The starting design is a 91-residue minibinder, modelled with its first and third helices lying against a bacterial AsnC family transcriptional regulator.

Target sequence: MASDRQLKLLDKTSWQILAILQENARIPFKELGKQVRLSAPAVAERVRRLEEAGIITRYRAELNLEKLGLSIMAFVTFRSFPDKCEELKLLLHESPEVQSSYRITGSDHYLAKVSVTSVGHLEQLVDRFITYSTVTTSIVLSTPISGRVIDDEIFPEVVEK

Starting binder: GLSPEQLETLRYYSEKLLDYQRYGPAAAARMGQRDYEWLMDNFADLVDELLGDSGVPDDEDAFVAFLVENFGVSEEEALSLYREIARARRR

Predicted structure:
């Protein structure tokens, strides 16, 4: 329904624009146009439409967290104790170490990606949650893939609704 | 003449630039100084590409009239954009 209108915005040229912008959001329209074989005004129009459609949501700096002293990244899962779900949600929201959190399926309730300065800092974070939830941590040892560009190859050969 | 899509594209980017000018870095600006300068340079190029043959980018009164008539901005806002485009061209 709404996806049919969005799919009409996503021709091959639009995917090329999206791929380039994911690598360099400050590319001039003239240069982006050269790479996708459009004039600068035509590319600017395409970018405008992608922004207005909400396909491009915002432009942000990407940070090297290790250089900022946040050398430990971990995924933390939470299984809320009975009657503690709202407190757990509030604490996740209030915890600046939590870079993102997700309500997930399965036996655990939430997954969070956290960034901390040390294992001791991770322990302090866990201790804040232990009143509300069981907590399981998985420290990231390495990141073989980071920031993969999303392009149209992600879709299966047979498109399902 | 400009197509409706070309007019809308010019309107869209002019509004983003004016939003920064109204609110500035100290207000609820949606972009920083470097992003504003990047967008201004691109907008100057779009204006030259789309309106250059008409002489509008080189004529302050014509530029102001164009923006006021087509986008409904104030004369002072249109003049502000004109001056920023002139600065961008000198780069």

Binder helix 1 meets the target helix bearing A44, E45, R48 and E52. Helix 3 covers target F29, K30 and P41, and the loop before it reaches target R26. All structures and binding outcomes here come from computation, with nothing measured at the bench. Each variant is made from the best design so far, called the baseline, and compared with it.

## Variant 1: E8M, D45S, L50V

Binder E8 lies against target R48, D45 forms a salt bridge with target K30, and L50 touches target P41. What happens when E8M, D45S and L50V remove both charges and shorten the leucine?

Predicted affinity falls sharply, and the binder cannot be placed reliably, so no contacts are available to explain why.

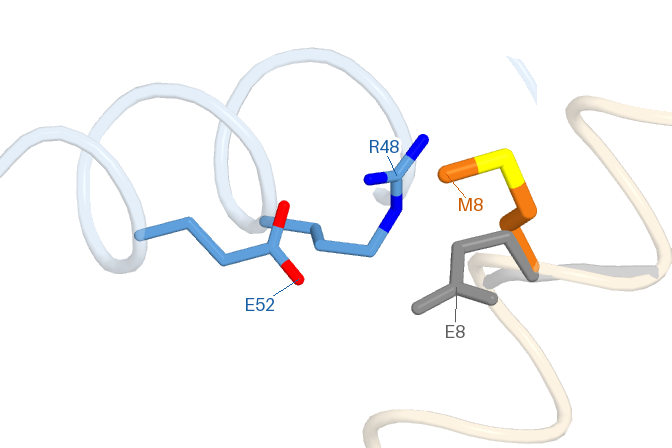
E8M beside target R48 and E52, with the old side chain gray, the new one orange and target residues blue. These views use one predicted model apiece and draw its polar contacts as dashes; the discussion ignores those that don't recur across predictions.

## Variant 2: E8R, D45E, L46Q

E8R reverses the charge near target R48 and E52, and D45E lengthens the acid at target K30. How do they fare with L46Q, which replaces a leucine touching target F29, P41 and A44?

The predicted loss is large, with no dependable pose. Polar glutamine may suit that nonpolar patch poorly, though its effect is not isolated.

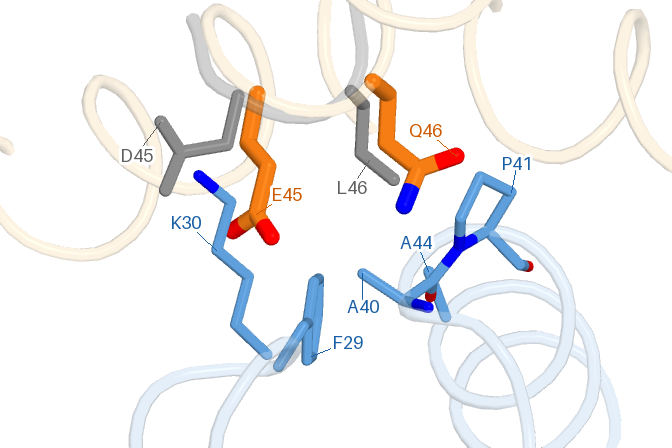
L46Q and D45E, overlaid on the baseline pose near target F29, K30, P41 and A44.

## Variant 3: Y13L, K16M, D45R

Binder Y13 touches target F29 and hydrogen-bonds to the target's A44 backbone, K16 grazes target E51, and D45 pairs with target K30. What do Y13L, K16M and D45R do?

They are expected to hurt badly, and the binding position becomes uncertain. Losing the tyrosine hydroxyl and putting a positive charge beside a lysine could both contribute.

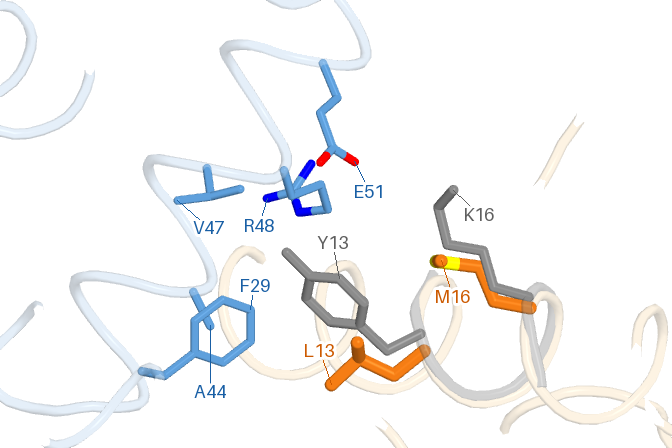
Y13L and K16M on the baseline pose, with target F29, A44 and E51.

## Variant 4: E5P, R11Y, Y12A, N42H

Binder E5 pairs with target R49, while R11 has no steady partner. Binder Y12 and N42 hydrogen-bond to target E51 and the F29 backbone, respectively. What follows from E5P, R11Y, Y12A and N42H?

Predicted binding is greatly reduced, and no trustworthy arrangement emerges. Proline may disturb helix 1, and alanine cannot supply tyrosine's ring or hydroxyl.

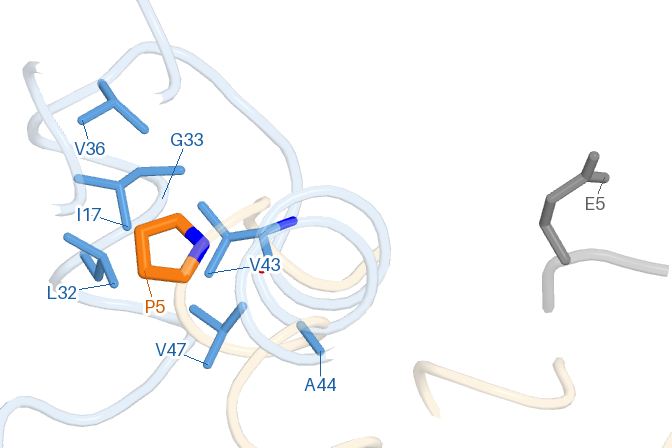
E5P on the baseline pose, with target residues including V43, A44 and V47.

## Variant 5: E8I, Y13L, E49F

Binder E8 rests on target R48, Y13 on target F29 and A44, and E49 on target P41. How does the interface take the nonpolar set E8I, Y13L and E49F?

Predicted affinity decreases steeply, leaving the pose unresolved. Y13L is shared with variant 3, which casts suspicion on it without isolating it.

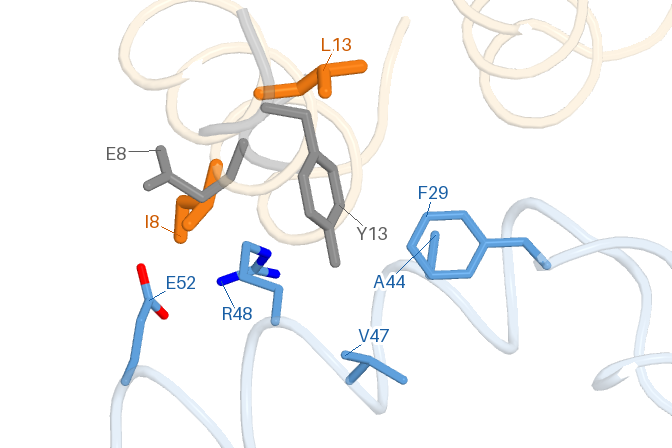
Y13L and E8I on the baseline pose, near target F29, A44, R48 and E52.

## Variant 6: Q33W, R34P, W38Y

Binder Q33 has no steady contact, R34 presses against the similarly charged target R26, and W38 covers target R26, I27 and F29, bonding to the R26 backbone. What comes of Q33W, R34P and W38Y?

Predicted binding is improved, and this becomes the baseline. Y38 lies against target R26 and I27 and hydrogen-bonds to the I27 backbone. Target Y59 now meets binder P34, brushes W33 and forms a backbone hydrogen bond with G32, while binder L46 leaves target F29. Relieved repulsion and a better-seated loop are plausible reasons.

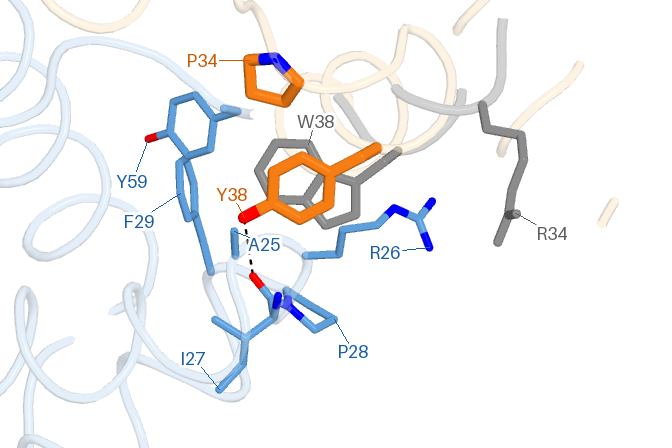
W38Y and R34P with target R26, I27, F29 and Y59.

## Variant 7: E5D, R30W, L50K

Binder E5 touches target E45, L50 touches target P41, and R30 makes no lasting contact. Where do E5D, R30W and L50K take the design?

They bring a large predicted loss and no reliable placement. Charged lysine may be a poor partner for the nonpolar proline ring.

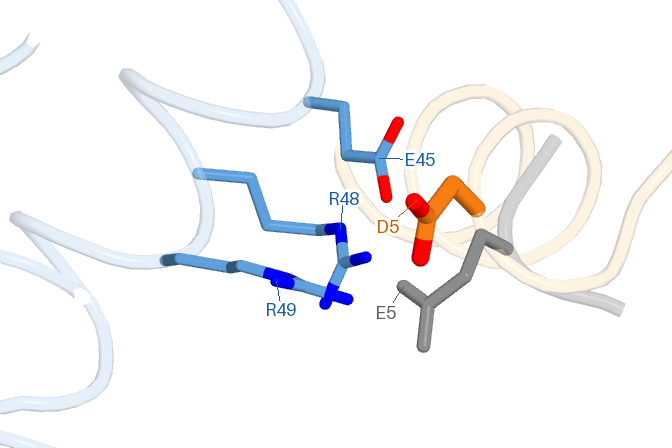
E5D on the baseline pose, beside target E45, R48 and R49.

## Variant 8: E5I, Y12S, G32A

Binder E5 meets target E45, Y12 spans target R48, E51 and E52, and G32 bonds to the target's Y59 backbone. What is the effect of E5I, Y12S and G32A?

Predicted affinity falls far, and the complex is poorly defined. Serine probably cannot fill the tyrosine's space, and alanine may restrict a loop shape that glycine allows.

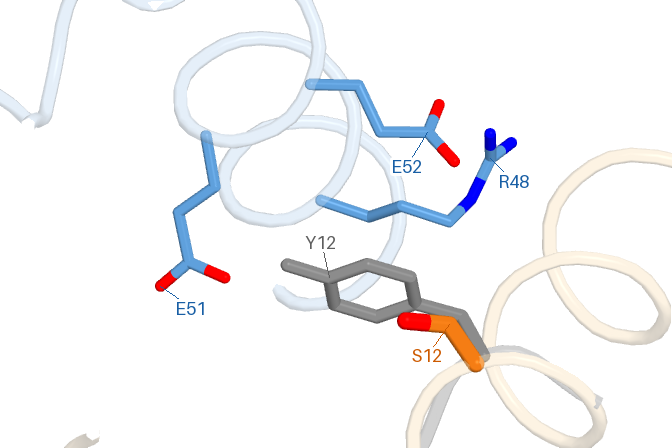
Y12S on the baseline pose, facing target R48, E51 and E52.

## Variant 9: E5D, E8K, P34N, L50N

Binder E5, E8, P34 and L50 touch target E45, R48, Y59 and P41, respectively. How do E5D, E8K, P34N and L50N compare?

Predicted binding is much reduced. D5 forms a salt bridge with target R48, K8 still touches that arginine, and binder W33 and D35 settle against target Y59 and R26. However, N34 loses target Y59 and N50 only skims target P41, so lost nonpolar packing may outweigh the additions.

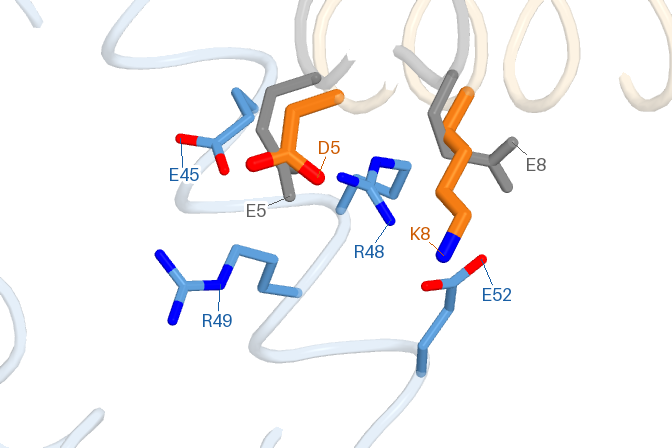
E5D and E8K among target E45, R48, R49 and E52.

## Variant 10: E5Y, R30E, D35N

Binder E5 sits against target E45, R30 has no regular partner, and D35 makes a salt bridge with target R26. What if they undergo E5Y, R30E and D35N?

A large predicted loss follows. Y5 keeps its neighbour, E30 grazes target T57 and R58, and N35 scarcely reaches target R26. The backbone bond to target Y59 passes from binder G32 to M31, suggesting an unfavorable shift of the loop.

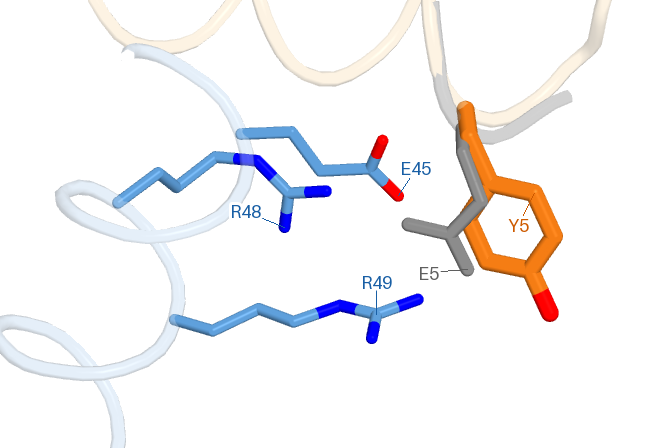
E5Y next to target E45, R48 and R49.

## Variant 11: E5R, Y13V, P34L

Binder E5 contacts target E45, Y13 contacts target F29 and A44, and P34 contacts target Y59. Do E5R, Y13V and P34L help or hurt?

The set is expected to hurt severely, and it yields no convincing pose. Valine's short reach could matter, as could bringing an arginine near target R48 and R49.

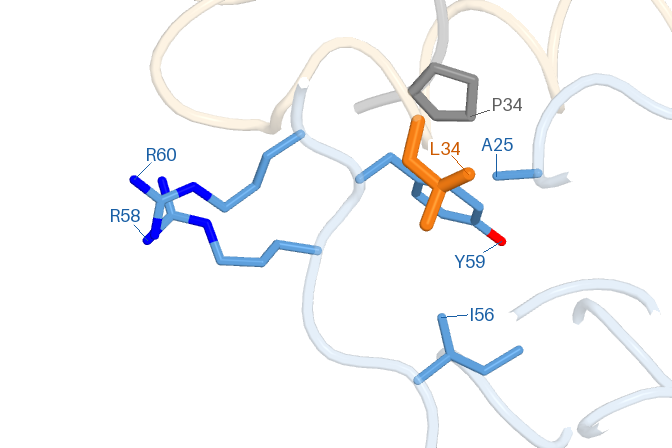
P34L on the baseline pose, near target A25, R58 and Y59.

## Variant 12: E8D, A29G, Y38A, E49L

Binder E8 lies on target R48, Y38 on target R26 and I27, and E49 on target P41, while A29 lacks a steady contact. What results from E8D, A29G, Y38A and E49L?

Predicted affinity decreases. L49 keeps target P41, but D8 hardly reaches target R48, and neither G29 nor A38 holds a contact. Binder M31 again replaces G32 in bonding to target Y59. Losing the tyrosine's packing and hydrogen bond is one likely cost.

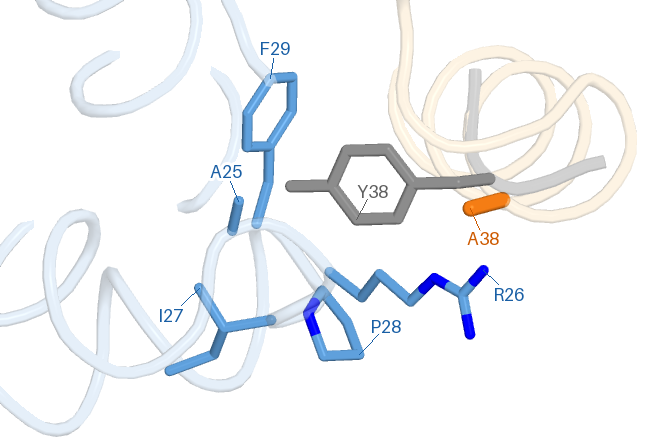
Y38A opposite target R26, I27 and F29.

## Variant 13: E8R, D35P, D45E

Binder E8 touches target R48 near the negative target E52, while D35 and D45 form salt bridges with target R26 and K30. How do E8R, D35P and D45E shift the balance?

Predicted affinity rises, and all three are carried forward. R8 pairs with target E52 while still lying against the positive R48. Binder P35 and E45 touch target R26 and K30 without the old salt bridges. The new charge pair or a stiffer loop may explain the gain. Variant 2 also held E8R and D45E, which points to L46Q as its problem, although the baseline differed.

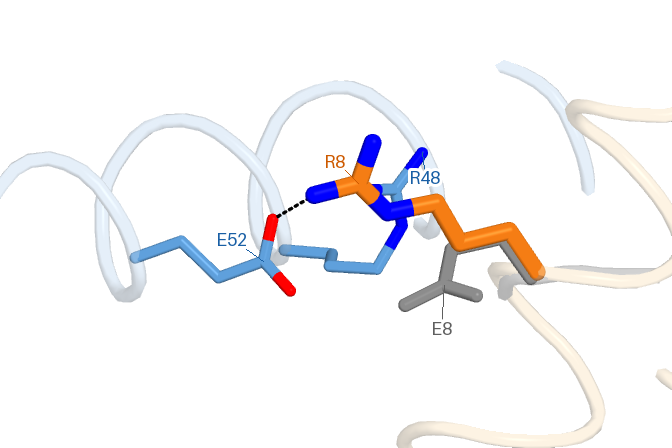
E8R with target R48 and E52.

## Variant 14: L46I, G52A, V56I, P57A

Binder L46 rests on target P41 and A44, whereas G52, V56 and P57 have no stable target contacts. What do L46I, G52A, V56I and P57A bring?

There is a predicted gain, making this the baseline. I46 keeps the same partners, the other three still lack any, and binder T9 picks up contact with target E45. The contacts say little about why; subtler packing or binder stability could be involved.

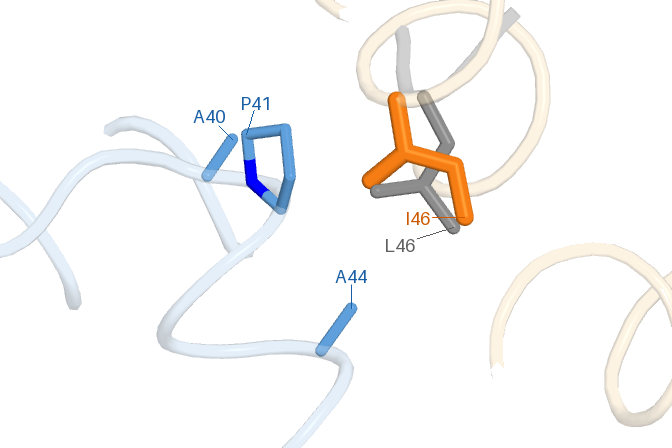
L46I beside target A40, P41 and A44.

## Variant 15: E5R, Y12I, Y13M, L50I

Binder E5 now forms salt bridges with target R48 and R49. Y12 and Y13 hydrogen-bond to target E51 and A44, and L50 meets target P41. What happens with E5R, Y12I, Y13M and L50I?

Predicted binding is drastically reduced, with no credible docking position. Charge repulsion and the removal of both aromatic rings are reasonable suspects.

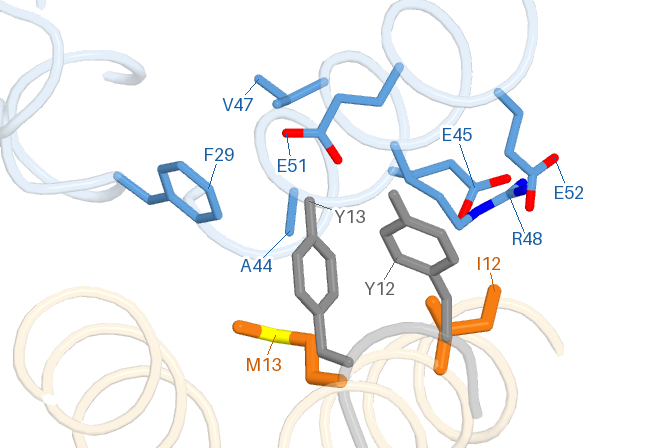
Y13M and Y12I with target F29, A44, R48, E51 and E52.

## Variant 16: E5A, E45M, E49K

Binder E5 pairs with target R48 and R49, binder E45 touches target K30, and binder E49 touches target P41. How does replacing these acids through E5A, E45M and E49K play out?

Predicted affinity falls steeply. M45 and K49 keep their neighbours, but A5 loses the salt bridges and binder I46 slips off target P41. A less negative binder may match this arginine-rich surface less well.

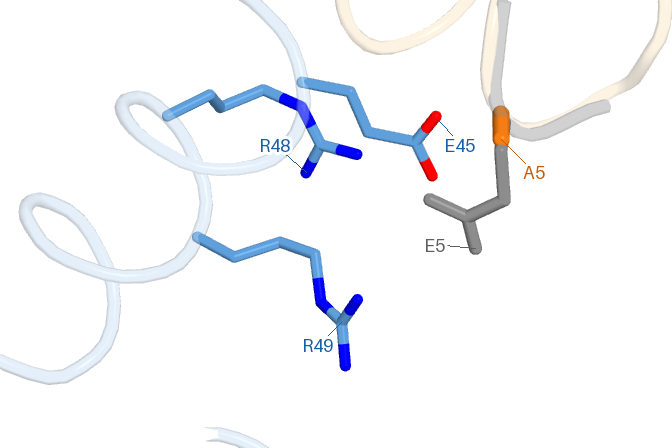
E5A near target E45, R48 and R49.

## Variant 17: Y13Q, Y38L, I46V, L50V

Binder Y13 covers target F29 and A44, Y38 covers target R26 and I27, and I46 and L50 share target P41. What do the smaller side chains of Y13Q, Y38L, I46V and L50V do?

They are expected to hurt. Q13 only brushes its partners, L38 loses target I27, and V46 loses target A44, though both valines reach P41. Thinner packing and lost hydrogen bonds seem to outweigh a new salt bridge from binder K16 to target E51.

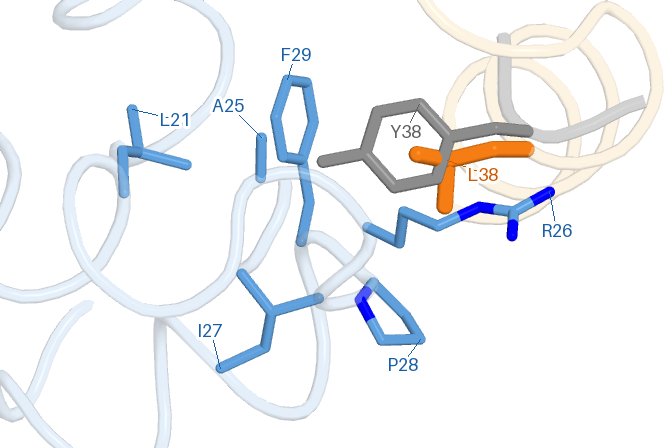
Y38L facing target R26, I27 and F29.

## Variant 18: W33K, Y38M, E45Q

Binder W33 grazes target Y59, Y38 bonds to the target's I27 backbone, and binder E45 lies along target K30. How do W33K, Y38M and E45Q fare?

The predicted loss is large. K33 still grazes target Y59, Q45 adds a hydrogen bond to the target's K30 backbone, and M38 keeps target R26 but loses I27. That may contribute, but the contacts do not explain the size of the drop, since the variant with Y38A lost less against its own baseline.

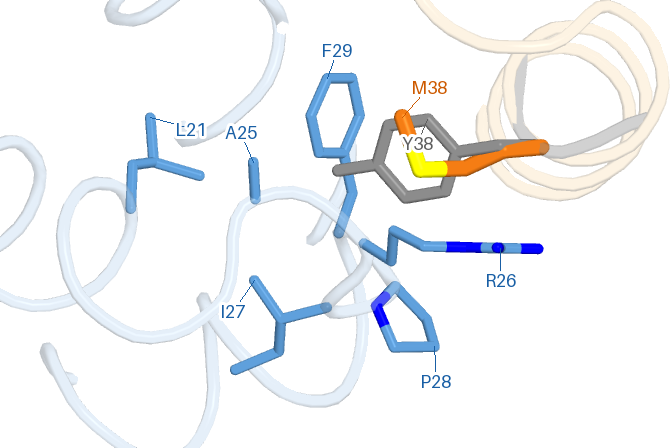
Y38M alongside target R26, I27 and F29.

## The resulting design

The best design is variant 14, with a large predicted gain over the start. It carries E8R, Q33W, R34P, D35P, W38Y, D45E, L46I, G52A, V56I and P57A.

Final binder: GLSPEQLRTLRYYSEKLLDYQRYGPAAAARMGWPPYEYLMDNFAEIVDELLADSGIADDEDAFVAFLVENFGVSEEEALSLYREIARARRR

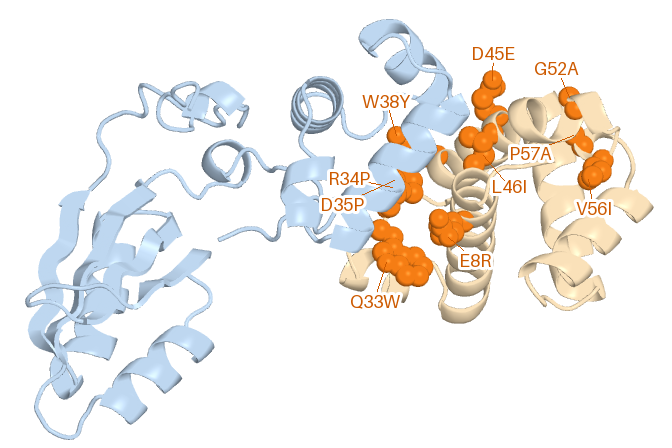
The whole final complex, with the target pale blue, the binder pale orange and side chains that differ from the start as orange spheres.

Because changes always came in groups, the preferences at single positions are inferences. On binder helix 1, the predictions favor glutamate at 5 for target R48 and R49, with T9 hydrogen-bonding to R48 and room for arginine at 8. They also favor tyrosines at 12 and 13, which combine ring packing with hydrogen bonds to target E51 and the A44 backbone.

In the binder loop, the favored pattern is G32 bonding to the backbone of target Y59, followed by prolines at 34 and 35. On helix 3, Y38 and N42 offer polar groups to the backbone of target I27 and F29. Nonpolar I46 and L50 cover target P41 alongside binder E49, and a glutamate at 45 lies against target K30.

The predictions argue against replacing the tyrosines at binder positions 12, 13 and 38 with nonaromatic residues, putting polar side chains at 46 or 50, or giving up the glutamate at 5. An added salt bridge did not rescue variants that lost packing elsewhere, so the favored approach is to keep the aromatic and nonpolar contacts and adjust charges around them.